The target is 3-oxoacyl-ACP reductase.

Target sequence: MTGQVEGKIAIITGAASGMGAAVARLMYANGANLVLADLSDSVVQLAAELGDRAVGIAGDVGASADAVAMVDLAVTRFGGADILCNIAGYPGDNRGTLVDCSDENFDKLVAVNFRGPFMTMKAAIPHMIARGGGSIVNVASTAALKGYPSLVVYGGSKAGLVALSRGAATEFAAQNIRVNTICPGPHETPMLLAAIEANPASRETIIANVPMRRLGKPEEIAQAIYFYASDASAFVTGTVLPVEGGQTA

Starting minibinder sequence: GLWKLERELQEKLNKISLIDASGDDDDDEEKKKEKKKLEKEAKEKAKEIVPILEPSGSILQFAITNS

In silico complex, binder last:
């Protein structure tokens, strides 16, 4: 799979940390040109550290102008768009029940997790058509596949993304655009590891629900995203792949 | 809310990650000192977040949303 994205132009949201940063490093090492987007402006420094084939942009995918600007940057800097990885997400502001979810929290969950990928896809797809095809990888969640208390609206927003992805896959297949969804379970991101360090018993609580009895590594899920992004998956579209160590089986 | 605390922690973790990536070419005592300060701050911020999660079993939900 090394070099299968050589010369491709990839837009990665949520790229400053976690699995997004792991994907960015993997694709850069394999020859891609990258637009790296994140709410955190640290993504600009990450792109500079990677090298000349990466450019960073701070923005909120929940804001339509920002989502469009991320794609426009790929076009102005590199001449087009071949790969779109929608990894940015908003977890919600509380862990209450459905009746505790404020209108504001509801609206932000939808704006970031569902409308954001819609806006980047809407902006990118015409450029992918102009280049003879493309690949879109949307990161949803195991919460889109299985009900979890306190994640009801979050799960709904991610399930909406799954449905959007499947529809777009059928709509643009004849134009050689593939659209696939990944549903992650718990991975060893710096954020989760910091929480475990603060209370080590948390690791066992989390992995008790994972049949493989461990957290995934960001590099492991980055390989799944890379497979979908690259020509290695040329006949794979409209799929939904849990990457969760058996959690939702 | 919880989102504000998570964002504050994530920013510190992002800075730590960038220091780690600066490698052999940029190693110096000032970077080591900054990293240790950020690690201490991240640990203290994580200690603010974890008690919010513990009483309800919300650590699983936190893990799902911070994959």
């Amino acid at each position: 799979m090394t070099g299968q994205v050589e010369g491709k132009i990839a837009i990665i949201t949520g790229a400053a940390s976690g699995m997004g940063a792991a994907v960015a490093r993997l694709m850069y090492a394999n020859g891609a040109n990258l637009v790296l987007a994140d709410l955190s402006d640290s993504v600009v420094q990450l792109a500079a550290e990677l090298g000349d084939r990466a450019v960073g942009i701070a923005g909120d995918v929940g804001a339509s102008a920002d989502a469009v600007a991320m794609v426009d940057l790929a076009v102005t800097r590199f001449g087009g768009a071949d790969i779109l990885c929608n990894i940015a997400g908003y977890p919600g502001d509380n862990r209450g029940t459905l009746v505790d979810c404020s209108d504001e929290n509801f609206d932000k969950l939808v704006a970031v997790n569902f409308r954001g990928p819609f806006m980047t896809m809407k902006a990118a797809i015409p450029h992918m058509i102009a280049r003879g095809g493309g690949s879109i990888v949307n990161v949803a969640s195991t919460a889109a596949l299985k009900g979890y208390p306190s994640l009801v609206v979050y799960g709904g927003s991610k399930a909406g993304l799954v449905a959007l992805s499947r529809g777009a896959a059928t709509e643009f297949a004849a134009q050689n655009i593939r659209v696939n969804t990944i549903c992650p379970g718990p991975h060893e991101t710096p954020m989760l590891l910091a929480a475990i360090e603060a209370n080590p018993a948390s690791r066992e609580t989390i992995i008790a629900n994972v049949p493989m009895r461990r957290l995934g590594k960001p590099e492991e899920i980055a390989q799944a995203i890379y497979f979908y992004a690259s020509d290695a998956s040329a006949f794979v579209t409209g799929t939904v792949l849990p990457v969760e160590g058996g959690q939702t089986a | 809310g919880l989102w504000k605390l998570e964002r504050e922690l994530q920013e510190k973790l992002n800075k730590i990650s960038l220091i780690d990536a600066s490698g052999d070419d940029d190693d110096d005592e000032e970077k080591k000192k900054e990293k240790k300060k950020l690690e201490k701050e991240a640990k203290e911020k994580a200690k603010e977040i974890v008690p919010i999660l513990e009483p309800s079993g919300s650590i699983l939900q936190f893990a799902i949303t911070n994959s």

All structures and binding outcomes here are computed predictions, not measurements.

The first mutant combines Ala46Glu and Gln61Val, and its predicted affinity comes out far behind that of the starting design. Originally, Ala46 in binder helix 2 rests against target Ala194, while Gln61 in helix 3 hydrogen-bonds to the backbone of target Pro149 and touches Leu151. Glutamate brings charge to a nonpolar contact, and a valine side chain cannot hydrogen-bond. Either could be costly, but the mutant cannot be placed reliably on the target. The starting design remains the current lead.

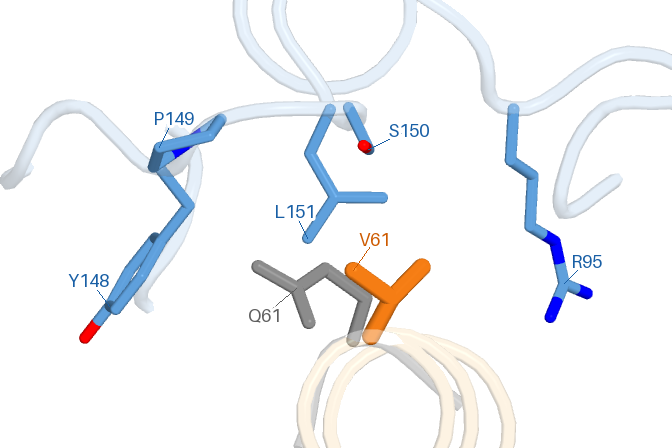
Gln61Val near target Pro149 and Leu151, with the old side chain in gray, the new one in orange and target residues in blue. Only one of the repeated predictions is pictured each time, with dashes for its possible hydrogen bonds; the discussion ignores those that don't recur across predictions.

Arg7His with Ala63Arg makes for a far worse predicted binder. In the current lead, Arg7 lies against target Leu39, and Ala63 nestles among target Pro186, Leu192 and Ile206. A long, charged arginine probably fits poorly in that hydrophobic recess, although no dependable model of the complex emerges and Arg7His may contribute.

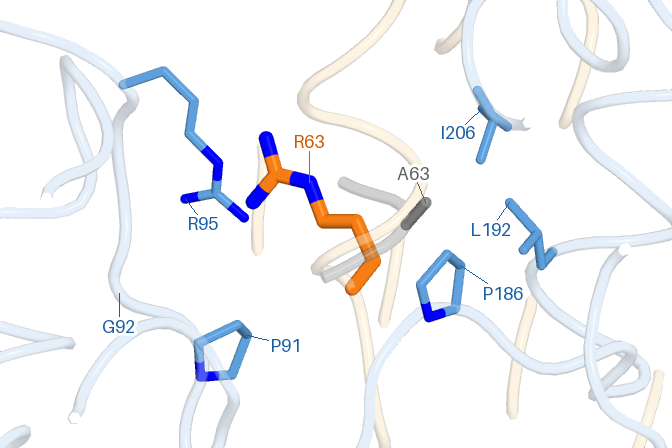
Ala63Arg laid onto the earlier design's pose, near target Pro186, Leu192 and Ile206.

With Leu2Ala, Glu6Asp, Glu11Met and Leu60Gly installed, the binder is expected to be far inferior. In the current lead, Leu2 touches target Arg95, Glu6 forms a salt bridge with that arginine, and Glu11 hydrogen-bonds to target Ser40. Binder Leu60 only grazes the surface. Shorter side chains and the loss of a carboxylate could undo these interactions, but the mutant's position is too uncertain to tell.

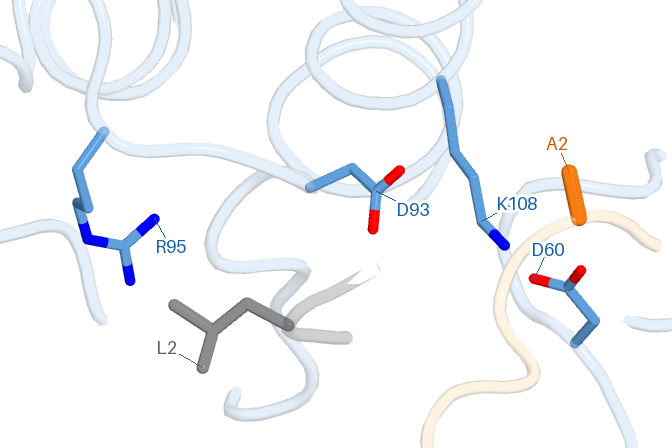
Leu2Ala laid onto the earlier design's pose, near target Asp93 and Arg95.

Consider Ile59Phe with Asn66His, a pair predicted to improve binding. Binder residue 59 keeps its contact with target Ser202 and exchanges Thr205 and Ile206 for Asn199. Binder His66 preserves the backbone hydrogen bond to target Thr189 and the contact with Met191, and also reaches Pro91. Elsewhere, binder Leu60 settles against target Tyr148 and Asn209. The flat rings may offer broader packing surfaces, though their contributions cannot be separated. This mutant becomes the current lead.

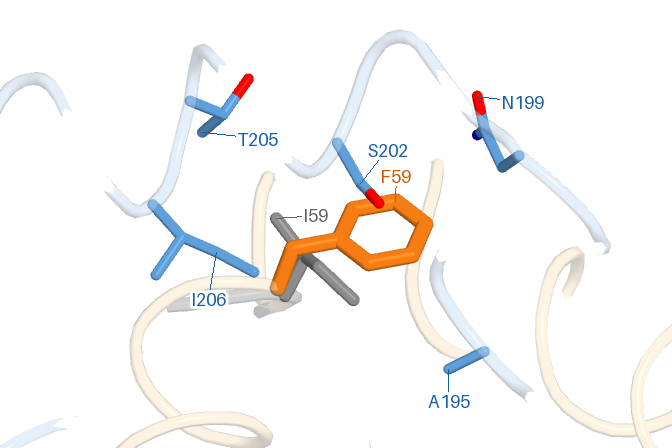
Ile59Phe with target Asn199, Ser202, Thr205 and Ile206.

For Leu13Ala and His66Ser, the computed consequence for complex formation is a large loss. Binder Leu13 spans target Pro190, Met191 and Ala194, whereas alanine reaches only Pro190. Binder Ser66 retains the backbone hydrogen bond to target Thr189 but gives up Pro91 and Met191. That bond apparently cannot make up for the side-chain packing removed by the pair.

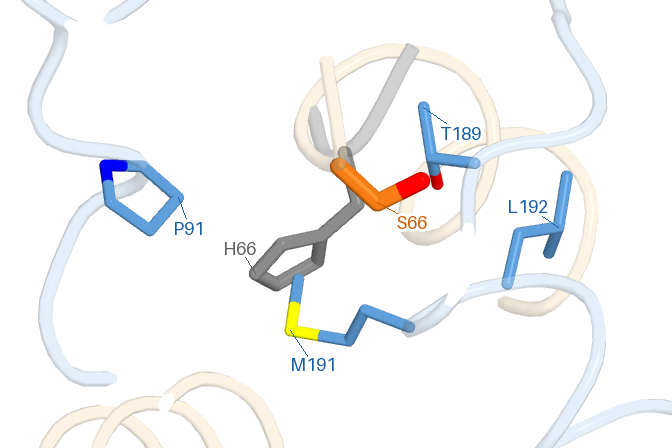
His66Ser with target Pro91, Thr189 and Met191.

The binding prediction for Leu2Phe with Ser22Thr is a loss. Binder Leu2 leans on target Arg95, but phenylalanine finds no lasting partner. Binder Thr22 meets target Glu49 more fully than serine does, and binder Gln10 gains a hydrogen bond to target Ser17. With contacts both gained and lost, the cause is unclear.

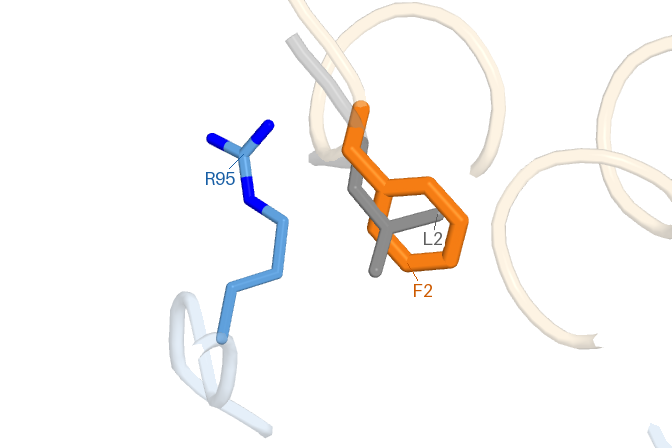
Leu2Phe beside target Arg95.

The modelled affinity of the mutant carrying Trp3Tyr, Leu18Tyr, Ala21Lys and Ser22Tyr falls behind that of the current lead. Binder Tyr3 still covers target Tyr90 and Pro91 and adds Asp93, while binder Tyr22 rests on target Glu49. However, binder Tyr18 keeps only target Gln45, losing Ser42 and Leu46, and binder Lys21 brings its positive charge close to target Arg25. Repulsion and poorer packing are both plausible causes.

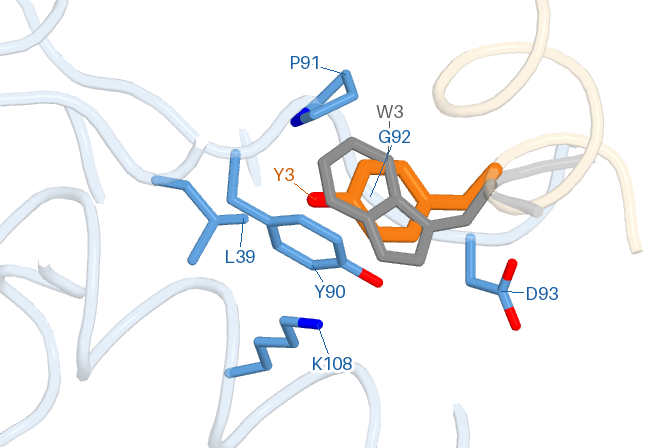
Trp3Tyr with target Tyr90, Pro91 and Asp93.

Together, Pro55Lys, Ser56Asp, Ser58Ala and Thr65Val make for a better predicted binder. Binder Val65 touches target Pro91, Leu151 and Tyr154 just as threonine does, but a methyl in place of a hydroxyl may suit these largely nonpolar neighbours. Binder Ala58 now sits against target Arg95, which also forms a salt bridge with binder Glu6. Binder Asp56 only brushes that arginine, and Lys55 makes no persistent contact, though removing proline could favor the helix. All four mutations enter the current lead, with the credit undivided.

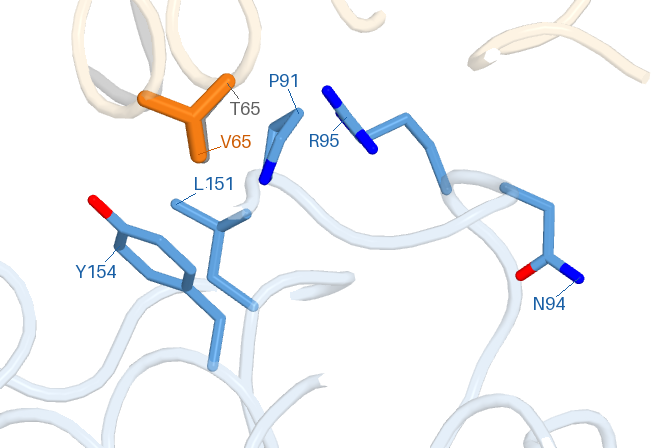
Thr65Val among target Pro91, Leu151 and Tyr154.

With Asn14Arg and Leu60His in place, the binder is predicted to be inferior. Binder Asn14 hydrogen-bonds to target Ser40 and Ser42, while arginine merely lies against Ser40, and the bond from binder Glu11 to that serine also disappears. Binder His60 keeps target Tyr148 and adds Asn209. Disruption around the serines is a likely cost, although the histidine is not tested alone.

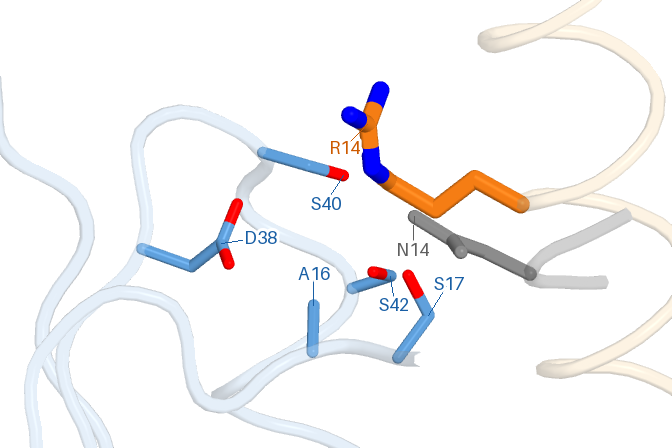
Asn14Arg with target Ser40 and Ser42.

Consider next Asn14Gly, Ala58Val, Phe59Val and Leu60Lys, which greatly worsen modelled binding. Glycine has no side chain to offer target Ser40 and Ser42. Binder Val58 stays on target Arg95, but binder Val59 shifts from target Asn199 toward Thr205 and Ile206, and binder Lys60 leaves target Tyr148 for Thr205. Binder Ala63 also loses target Pro186. The damage may therefore be spread over helices 1 and 3.

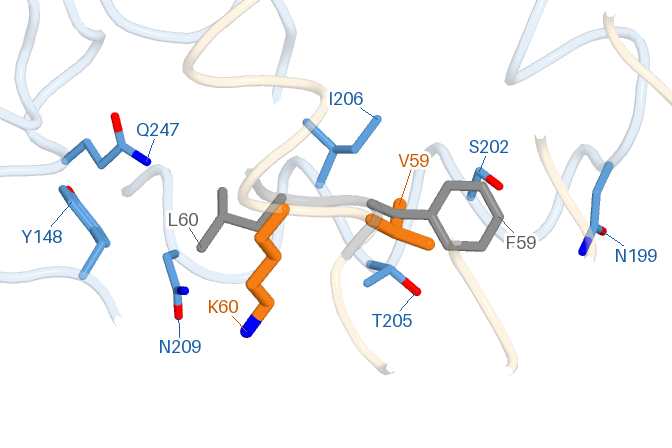
Phe59Val and Leu60Lys with target Tyr148, Asn199, Ser202, Thr205 and Ile206.

The predicted effect of Ala63Glu and Ser67Arg on complex formation is a large loss. Binder Glu63 touches target Gly185 and Pro186 but loses Leu192 and Ile206. Binder Ser67 only skims the target, whereas arginine reaches a different patch, making backbone hydrogen bonds with target Leu39 and Gly89 while approaching the like charge of Lys108. Repulsion there may matter, and the result again suggests that binder position 63 tolerates a larger, charged side chain poorly.

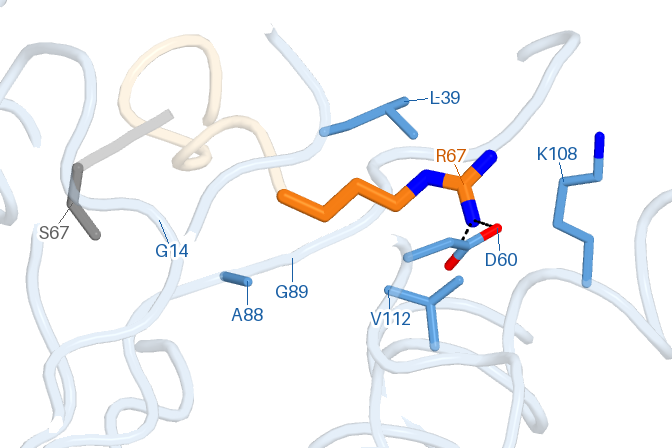
Ser67Arg near target Leu39, Gly89 and Lys108, with the old binder laid onto the new pose.

For Asp24Gly with Pro51Ala, the binding prediction is a gain. Neither position touches the target consistently, before or after. The contacts do not explain the result: binder Leu13 even loses target Met191 and Ala194, and binder Glu11 nears the like-charged target Asp41. Glycine might relax the binder's loop, and alanine might steady helix 2. Both mutations join the current lead.

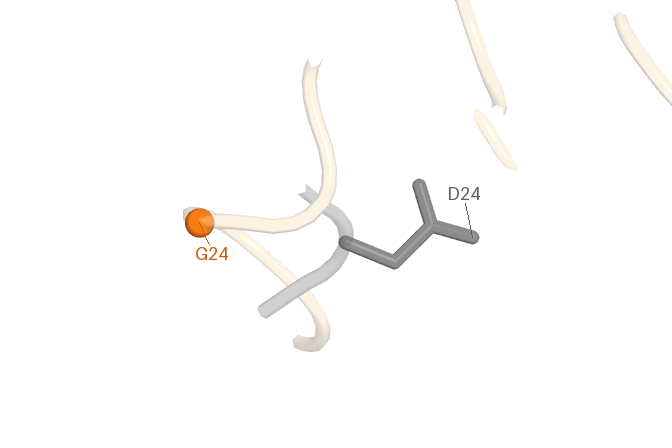
Asp24Gly, with the old binder laid onto the new pose and no target residue near enough to draw.

Set against the current lead, the mutant with Leu9Val and Val50Phe comes out far behind in computed affinity. Binder residue 9 still touches target Met191. Binder Val50 fits against target Ala195, Ala198 and Asn199, but phenylalanine loses Ala198. Target Asn199 also loses its hydrogen bond to binder Glu54 and its contact with binder Phe59. The ring may be too bulky for this closely packed helix face, though Leu9Val could share the blame.

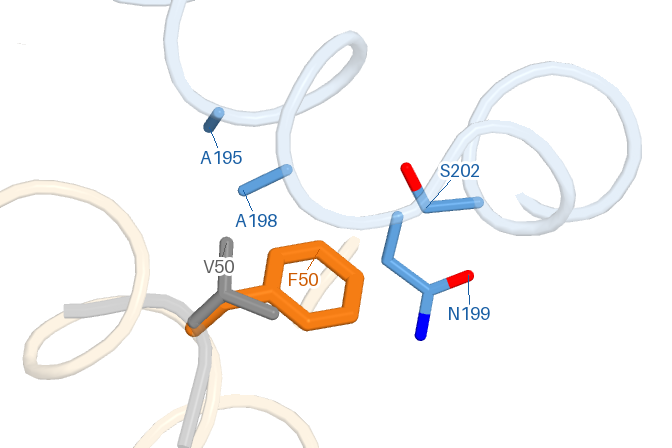
Val50Phe with target Ala195, Ala198 and Asn199.

Asn14Tyr with Val50Ala makes for a worse predicted binder. Binder Tyr14 lies against target Ala16, Ser17 and Ser42 but lacks asparagine's hydrogen bonds. Binder Ala50 reaches only target Ala198, letting go of Ala195 and Asn199. The new aromatic packing apparently does not repay these combined losses.

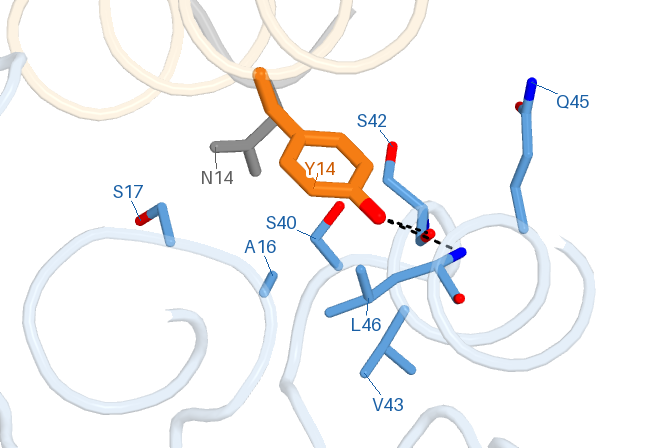
Asn14Tyr with target Ala16, Ser17, Ser40 and Ser42.

With Lys43Glu, Asp56Glu, Phe59His and Phe62Ala installed, the binder is expected to be far inferior. Binder positions 43 and 56 have little contact to lose, and His59 trades target Asn199 for Ile206. Binder Phe62 covers target Met191, Leu192 and Ala195, none of which alanine holds. Binder Gln10 also loses target Ser17 and Met191. Uncovering the hydrophobic patch is a plausible cause, although no mutant isolates it.

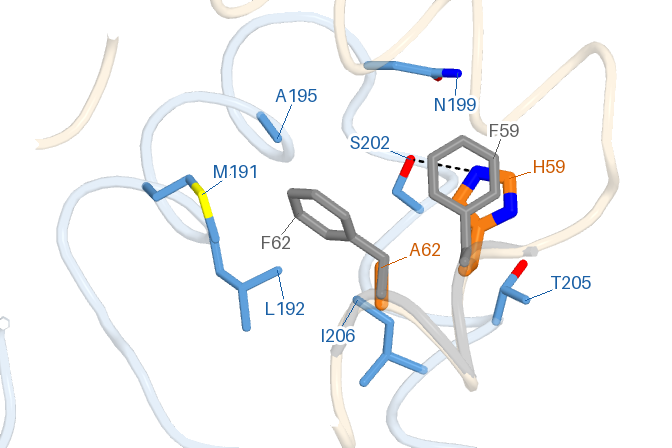
Phe59His and Phe62Ala with target Met191, Leu192, Ala195, Asn199 and Ile206.

The best design overall carries Asp24Gly, Pro51Ala, Pro55Lys, Ser56Asp, Ser58Ala, Ile59Phe, Thr65Val and Asn66His. Its interface is modelled with confidence, and it is predicted to bind far better than the starting design.

Final sequence: GLWKLERELQEKLNKISLIDASGGDDDDEEKKKEKKKLEKEAKEKAKEIVAILEKDGAFLQFAIVHS

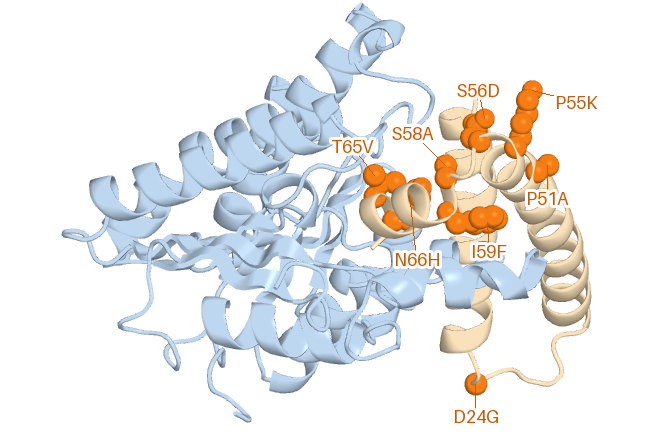
The final complex, with the target in pale blue, the binder in pale orange and side chains that differ from the start as orange spheres.

Because every mutant changes several residues, preferences at single positions remain inferences. The predictions favor a largely hydrophobic face on binder helix 3: Phe62 over target Met191 and Leu192, a small Ala63 beside target Pro186, and Leu60, Ile64 and Val65 along the patch formed by target Tyr148, Leu151 and Tyr154. Rings are favored at binder positions 59 and 66, and binder Gln61 supplies a hydrogen bond to the target backbone.

On helix 2, the predictions favor a medium-sized Val50, with Glu54 bonding to target Asn199. On helix 1, they favor packing from Trp3, Leu9, Leu13 and Leu18, together with polar Gln10, Glu11 and Asn14 facing target Ser17, Ser40 and Ser42. Replacing the helix 2 prolines may help even without direct contact. The changes they disfavor are large, charged residues at binder position 63, trimming of Phe62 or His66, a larger or smaller side chain at 50, loss of the Asn14 hydrogen bonds, and positive charge beside target Arg25 or Lys108.